Engineer: The target is an acylphosphatase from Pseudomonadota. The site spans a helix, neighbouring strands and loops, and the binder is an 89-residue helical minibinder.

Target: MTEANDNRARRWRVSGRVQGVFFRASTQKQARPLGLTGHARNLPDGSVEVLAVGSPEALDRLGTWLQEGPRQARVDDLQVEDVPIPQPPPERFTTG

Starting binder: SPNFDRAEKQREIKVGMMLSVLRKLNDEIQTALEKGVLKKKQVKEAKKLQKEISKTLEVVEKNKKNDKVLNAAKKKKAGLIRETKALLQ

Here is the predicted structure of the unmutated complex.
């Protein structure tokens, strides 16, 4: 693996019926095989925050999936932005 | 300017995500049609959805820098995702 120096960080805010539908766990299941680290976290306003660090290709693939989410979810809006890689960089993809 | 470049990059990301999911939906519907797992009524709906998705793809591809068109396409994309989920259950 020689692509570590091309890593980016991206944050999504996922709105809709996205809490209580296994969104965070499903996002983790999608992110880990892509080599992404970061988190999926429920926010007080009912949305889900997703932060991911990894290759641009992996981030694009996660972003495509987030538009659909798991079967029971209904994604009404997906906001996306590039962000600085957190320091220290996350070592895993976690929920919560 | 840095602000213009950042806004343009954000638009490119949103356009890329929109194209990617629309193509994925078309592929999923095509796979279901080829496997013969849909009943006659569902086949008709599947083909209608593919036409709508293809039309939306063309509109986005021809209007990658037109925010008004892209915002309208975003709303159509959300509906197409929901309809495809319902179809492929």
């Amino acid at each position: 693996m020689t692509e570590a120096n091309d890593n980016r960080a991206r944050r999504w805010r996922v709105s809709g019926r996205v809490q209580g539908v296994f969104f965070r766990a499903s996002t983790q299941k999608q992110a880990r095989p892509l080599g992404l680290t970061g988190h999926a976290r429920n926010l007080p306003d009912g949305s889900v925050e997703v932060l991911a660090v990894g290759s641009p290709e992996a981030l694009d693939r996660l972003g495509t999936w987030l538009q659909e989410g798991p079967r029971q979810a209904r994604v009404d809006d997906l906001q996306v932005e590039d962000v600085p890689i957190p320091q220290p960089p996350p070592e895993r993809f976690t929920t919560g | 300017s840095p602000n213009f470049d950042r806004a343009e990059k954000q638009r490119e990301i949103k356009v890329g995500m929109m194209l990617s999911v629309l193509r994925k939906l078309n592929d999923e519907i095509q796979t279901a049609l080829e496997k013969g797992v849909l009943k006659k009524k569902q086949v008709k709906e599947a083909k209608k959805l593919q036409k709508e998705i293809s039309k939306t793809l063309e509109v986005v591809e021809k209007n990658k820098k037109n925010d008004k068109v892209l915002n309208a396409a975003k709303k159509k994309k959300a509906g197409l995702i929901r309809e495809t989920k319902a179809l492929l259950q």

Analyst: Every structure and binding effect here is a computer prediction, with nothing measured. Each candidate is compared with the reference, the best design so far.

Engineer: What do the binder swaps V21N and K77Q do? Val21 rests against target Thr64, Gln67 and Glu68, and Lys77 hydrogen-bonds to that Gln67.

Analyst: Predicted binding is weaker, with no reliable placement. Polar asparagine may suit this packing site poorly, though either swap could be responsible.

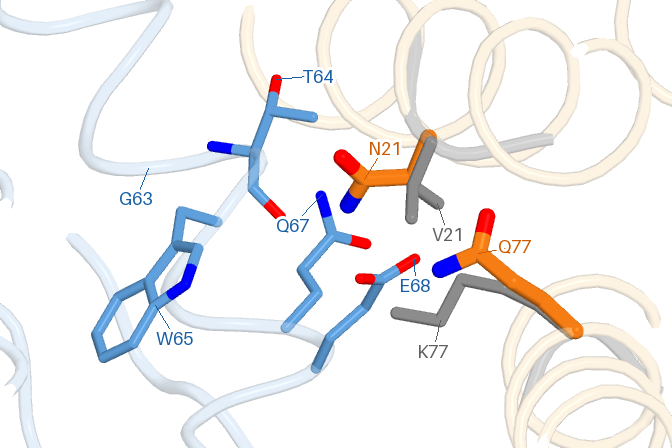
V21N and K77Q overlaid on the reference pose near target Thr64, Gln67 and Glu68, with old side chains gray, new ones orange and target residues blue. In every panel, a dashed line is a polar contact in that particular model; the discussion ignores those that don't recur across predictions.

Engineer: And Q10S, where the binder's glutamine lies against target Glu81?

Analyst: It weakens predicted binding and leaves the pose uncertain. In this background, serine may be too short to replace that contact.

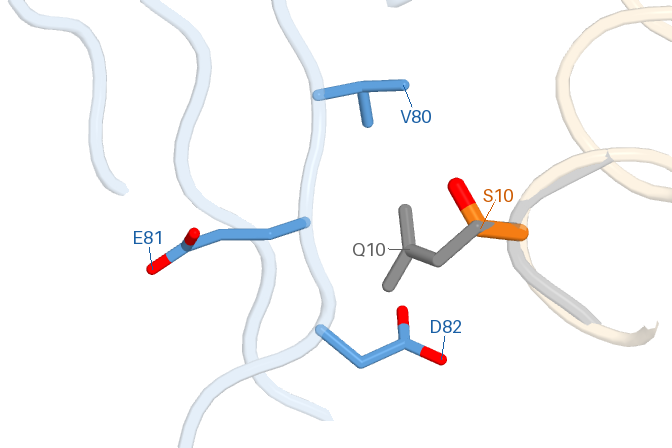
Q10S overlaid on the reference pose beside target Val80, Glu81 and Asp82.

Engineer: What about Q10Y there, plus E28N? Binder Glu28 sits near the like-charged target Glu68.

Analyst: Binding is predicted to be weaker, and the docking is unclear. Any relief of repulsion apparently fails to offset the pair's costs.

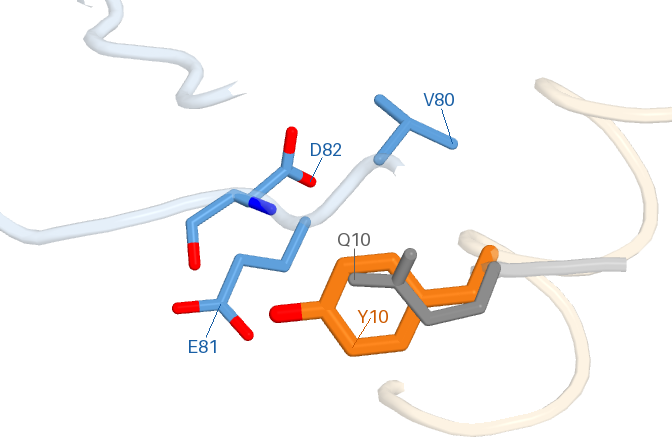
Q10Y overlaid on the reference pose near target Glu81.

Engineer: Take K9E with I13Y. Lys9 pairs with target Asp82 but lies near target Arg8, while Ile13 contacts target Arg10 and Val80.

Analyst: The pair gives weaker predicted binding and no dependable pose. Reversing the charge may repel Asp82, or tyrosine may crowd the isoleucine's site.

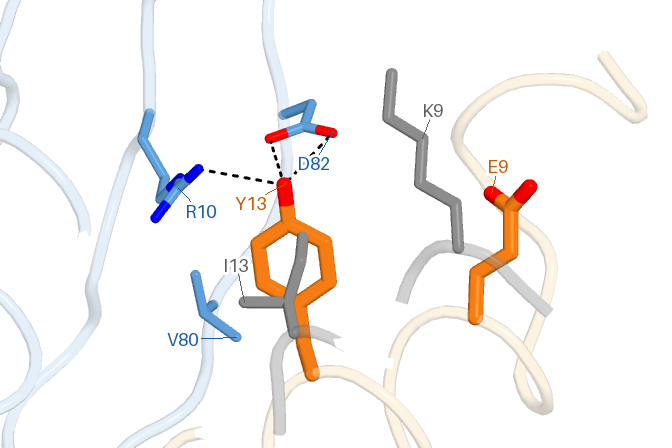
I13Y and K9E with target Arg10, Val80 and Asp82.

Engineer: How about S20A, V21I and N66D? Ser20 hydrogen-bonds to target Thr64, Val21 meets the same helix, and Asn66, in a binder loop, has no lasting target contact.

Analyst: Predicted binding is stronger, so all three enter the reference. Ala20 touches target Thr64, and Ile21 touches target Thr64 and Gln67. Nonpolar packing may matter more than the lost hydrogen bond, but no swap is isolated.

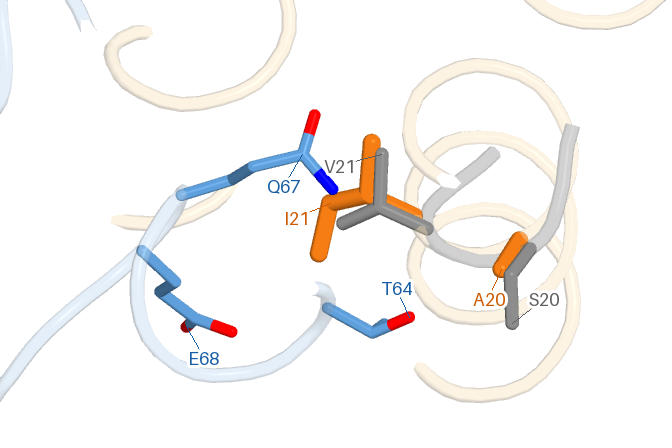
V21I and S20A with target Thr64, Gln67 and Glu68.

Engineer: What of K9R, R82A and K85Q? Binder Lys9 and Arg82 now only graze target Asp82 and Arg74, respectively. Lys85 hydrogen-bonds to the backbone of target Glu68, Pro70 and Ala73.

Analyst: Far weaker binding is predicted, without a settled pose. Lysine's charged tip can serve several backbone carbonyls, so losing Lys85 is a plausible cause, though the other swaps may contribute.

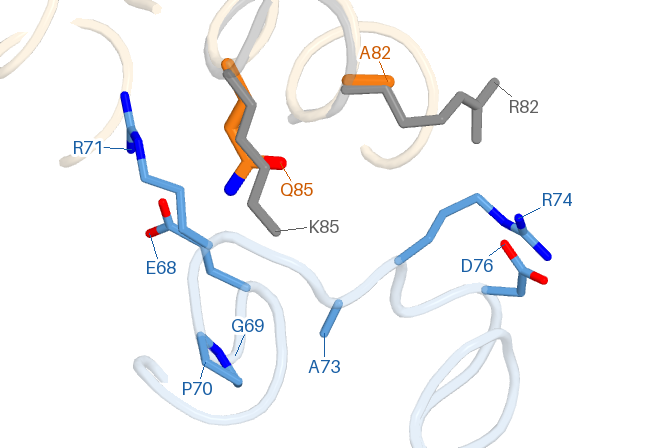
K85Q and R82A overlaid on the reference pose near target Glu68, Pro70, Ala73 and Arg74.

Engineer: And I13V alone, at the contact with target Arg10 and Val80?

Analyst: Predicted binding becomes much weaker, and placement is unreliable. Valine is just one carbon smaller, which suggests this spot needs isoleucine's reach.

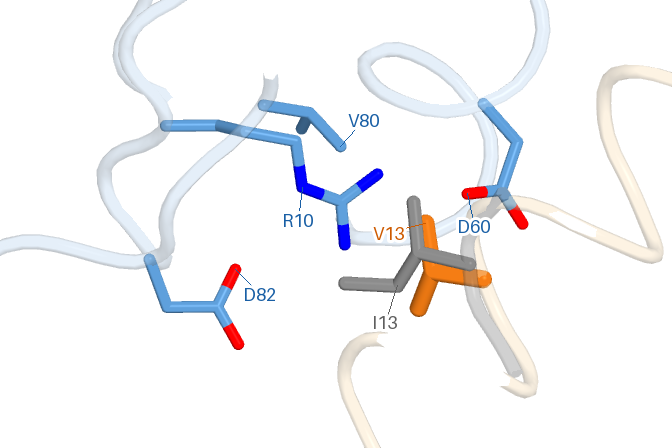
I13V overlaid on the reference pose by target Arg10 and Val80.

Engineer: Binder Lys24 forms a salt bridge with target Glu68. What does K24R do?

Analyst: It makes predicted binding weaker. Arginine keeps the bridge, so the contacts don't explain the loss.

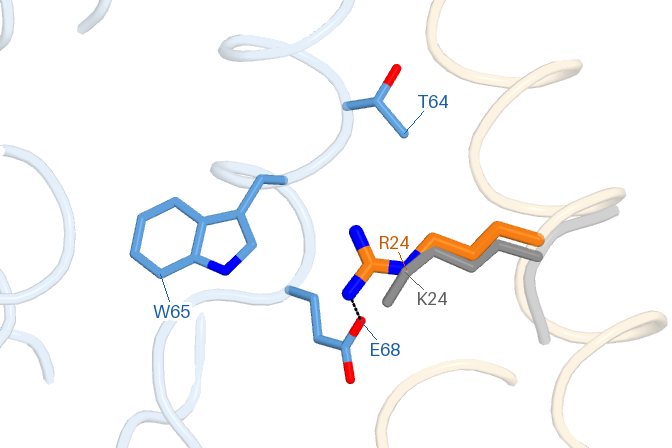
K24R with target Thr64, Trp65 and Glu68.

Engineer: Consider I13Y, M17E and K51S. Ile13 covers target Arg10 and Val80. Met17 nestles against target Gly63, Leu78 and Val80, and its backbone bonds to target Gln67. Lys51 has no stable target contact.

Analyst: This candidate's predicted binding is far weaker, with no clear docking. Burying glutamate's charge in a nonpolar patch is probably costly, and tyrosine may add crowding.

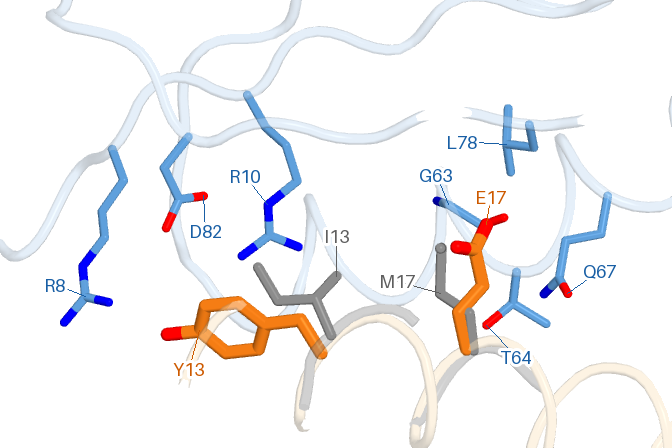
M17E and I13Y overlaid on the reference pose near target Arg10, Gly63, Gln67 and Leu78.

Engineer: What happens with I81G? The binder's isoleucine leans on target Gln67 and Glu68.

Analyst: Much weaker predicted binding follows, and no trustworthy pose. Glycine removes the packing side chain and may also loosen the binder's third helix.

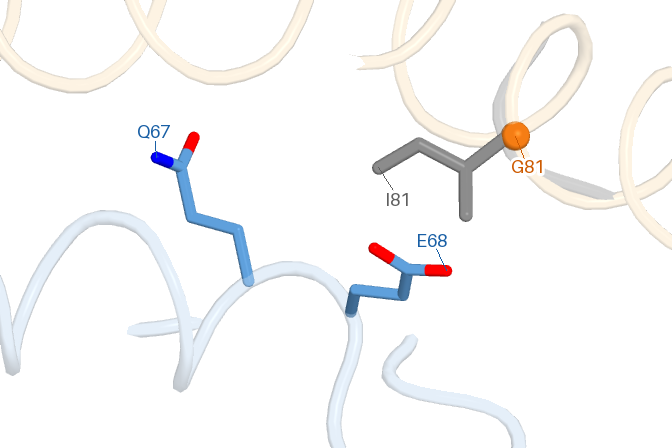
I81G overlaid on the reference pose beside target Gln67 and Glu68.

Engineer: And A78F? Binder Ala78, on that helix, makes no consistent target contact.

Analyst: Predicted binding is far stronger, and this becomes the reference. The ring lies against target Gln67, Val75, Asp76 and Asp77. Binder Lys74 gains a hydrogen bond to the backbone of target Leu78, binder Lys77 packs against target Gln67, and binder Arg82 forms a salt bridge with target Asp76. The ring probably fills vacant space and seats the whole helix.

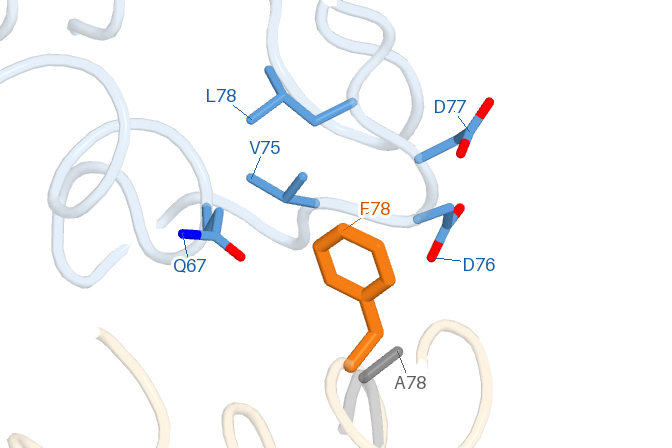
A78F with target Gln67, Val75, Asp76 and Asp77.

Engineer: What about I21T with I81S? Both isoleucines touch target Gln67, with Ile21 also on target Thr64 and Ile81 on target Glu68.

Analyst: Together they leave predicted binding far weaker and the pose unresolved. Smaller, polar side chains probably cover the target helix poorly.

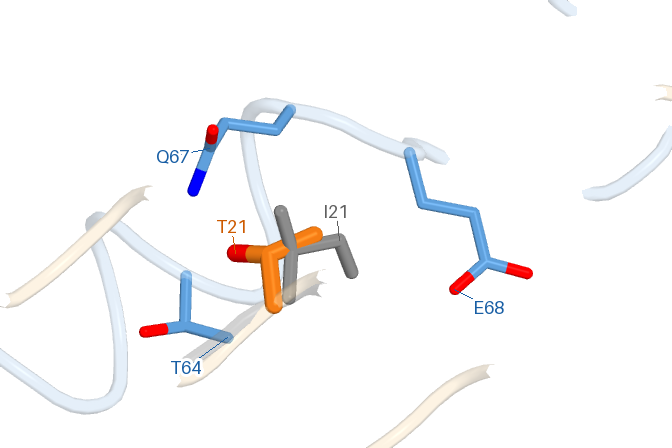
I21T overlaid on the reference pose near target Thr64, Gln67 and Glu68.

Engineer: How do M18F and F78V fare? Met18 only brushes target Gln67, while Phe78 reaches from that residue to the target strand.

Analyst: Binding is predicted to be much weaker. Phe18 still just brushes Gln67, Val78 scarcely reaches target Val75 and Asp76, and the neighbouring contacts that arrived with Phe78 vanish. That points to the missing ring, although M18F may contribute.

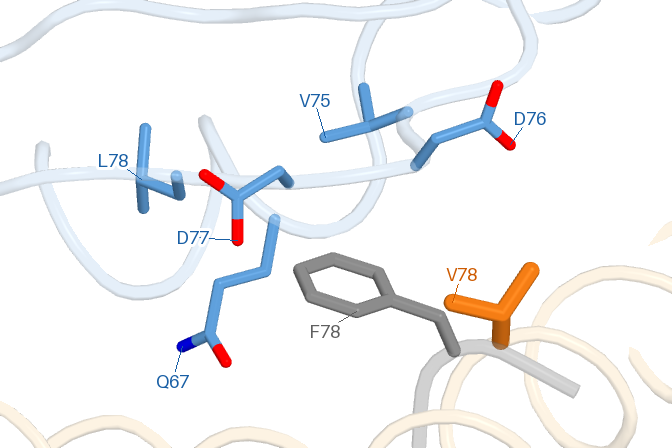
F78V with target Gln67, Val75, Asp76 and Asp77.

Engineer: And F78Y at that site, with K74V? Binder Lys74 pairs with target Asp77 and bonds to the backbone of target Leu78.

Analyst: Predicted binding comes out far weaker. Tyr78 keeps the strand packing and bonds to that backbone itself, but loses target Gln67, while Val74 has no persistent contact. Either loss could matter.

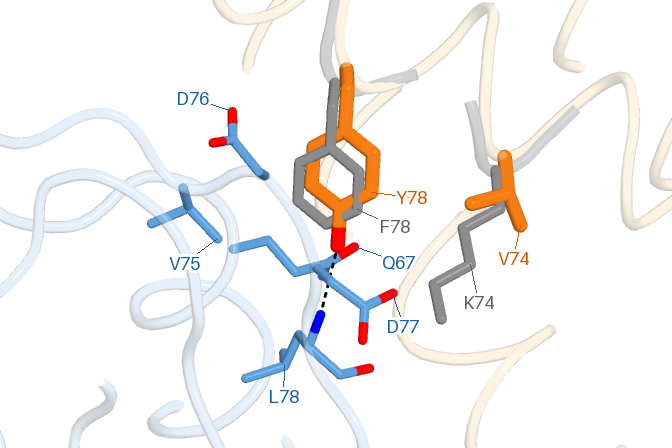
F78Y and K74V with target Gln67, Asp77 and Leu78.

Engineer: What about Q10S with K74H? Gln10 now touches target Glu81 and bonds to the backbone of target Val80, and Lys74 holds target Asp77 and Leu78.

Analyst: The pair strengthens predicted binding, and both join the reference. His74 hydrogen-bonds to target Asp77 and the Leu78 backbone, and Ser10 to the backbone of target Asp82. Binder Arg6 gains a salt bridge to that Asp82, plus packing and a backbone bond with target Val83, while some packing on target Thr64 and Glu68 is lost. Since Q10S alone hurts in the starting design, histidine may supply the gain, or serine's effect may depend on its surroundings.

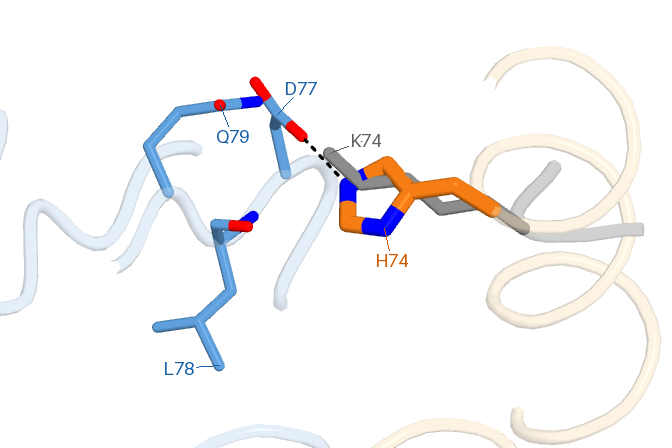
K74H with target Asp77, Leu78 and Gln79.

Engineer: And M17L with K24R? Met17 still sits on target Gly63, Leu78 and Val80, and Lys24 pairs with target Glu68.

Analyst: Weaker binding is predicted. Leu17 keeps its other contacts but loses target Leu78, and Arg24 gives up the bridge, only skimming target Thr64. Binder Lys85 gains a bond to the backbone of target Ala73. Leucine may lack methionine's reach, but K24R is unfavorable alone and could explain the result.

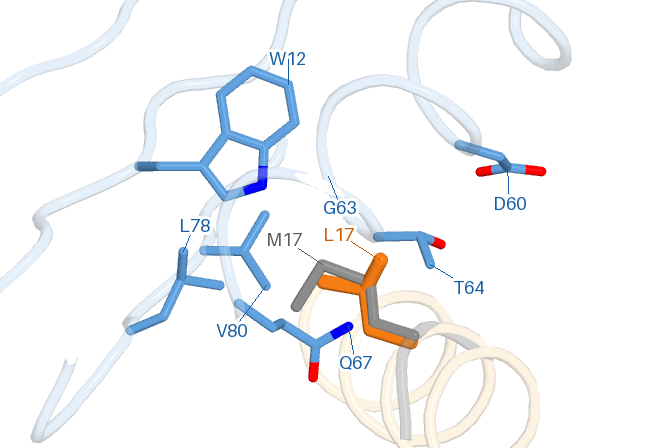
M17L with target Gly63, Gln67, Leu78 and Val80.

Engineer: Which design is best overall?

Analyst: The one carrying Q10S, S20A, V21I, N66D, K74H and A78F. Its predicted binding is far stronger than the starting binder's, and its interface is modelled with confidence.

Final binder: SPNFDRAEKSREIKVGMMLAILRKLNDEIQTALEKGVLKKKQVKEAKKLQKEISKTLEVVEKNKKDDKVLNAAHKKKFGLIRETKALLQ

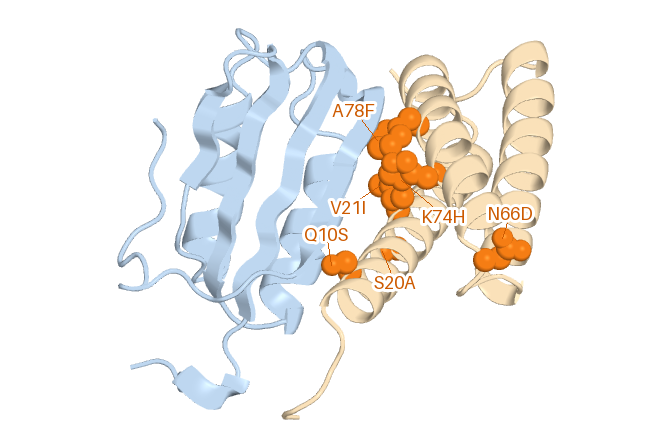
The final complex, with the target pale blue, the binder pale orange and side chains that differ from the start as orange spheres.

Engineer: So what does this target want from a binder?

Analyst: The predictions favor closely fitted nonpolar side chains on two binder helices. Single swaps support Phe78 between the target's helix and strand, Ile13 on target Arg10 and Val80, and Ile81 on target Gln67. Combined swaps suggest keeping Met17 and Ile21 too.

Around that core, they favor lysine at binder position 24 for target Glu68 and, less certainly, a side chain at 74 that hydrogen-bonds to the target strand, along with Lys85 and Arg6. They argue against shrinking the core residues, making them polar or charged, or assuming that conservative swaps such as I13V and K24R are harmless.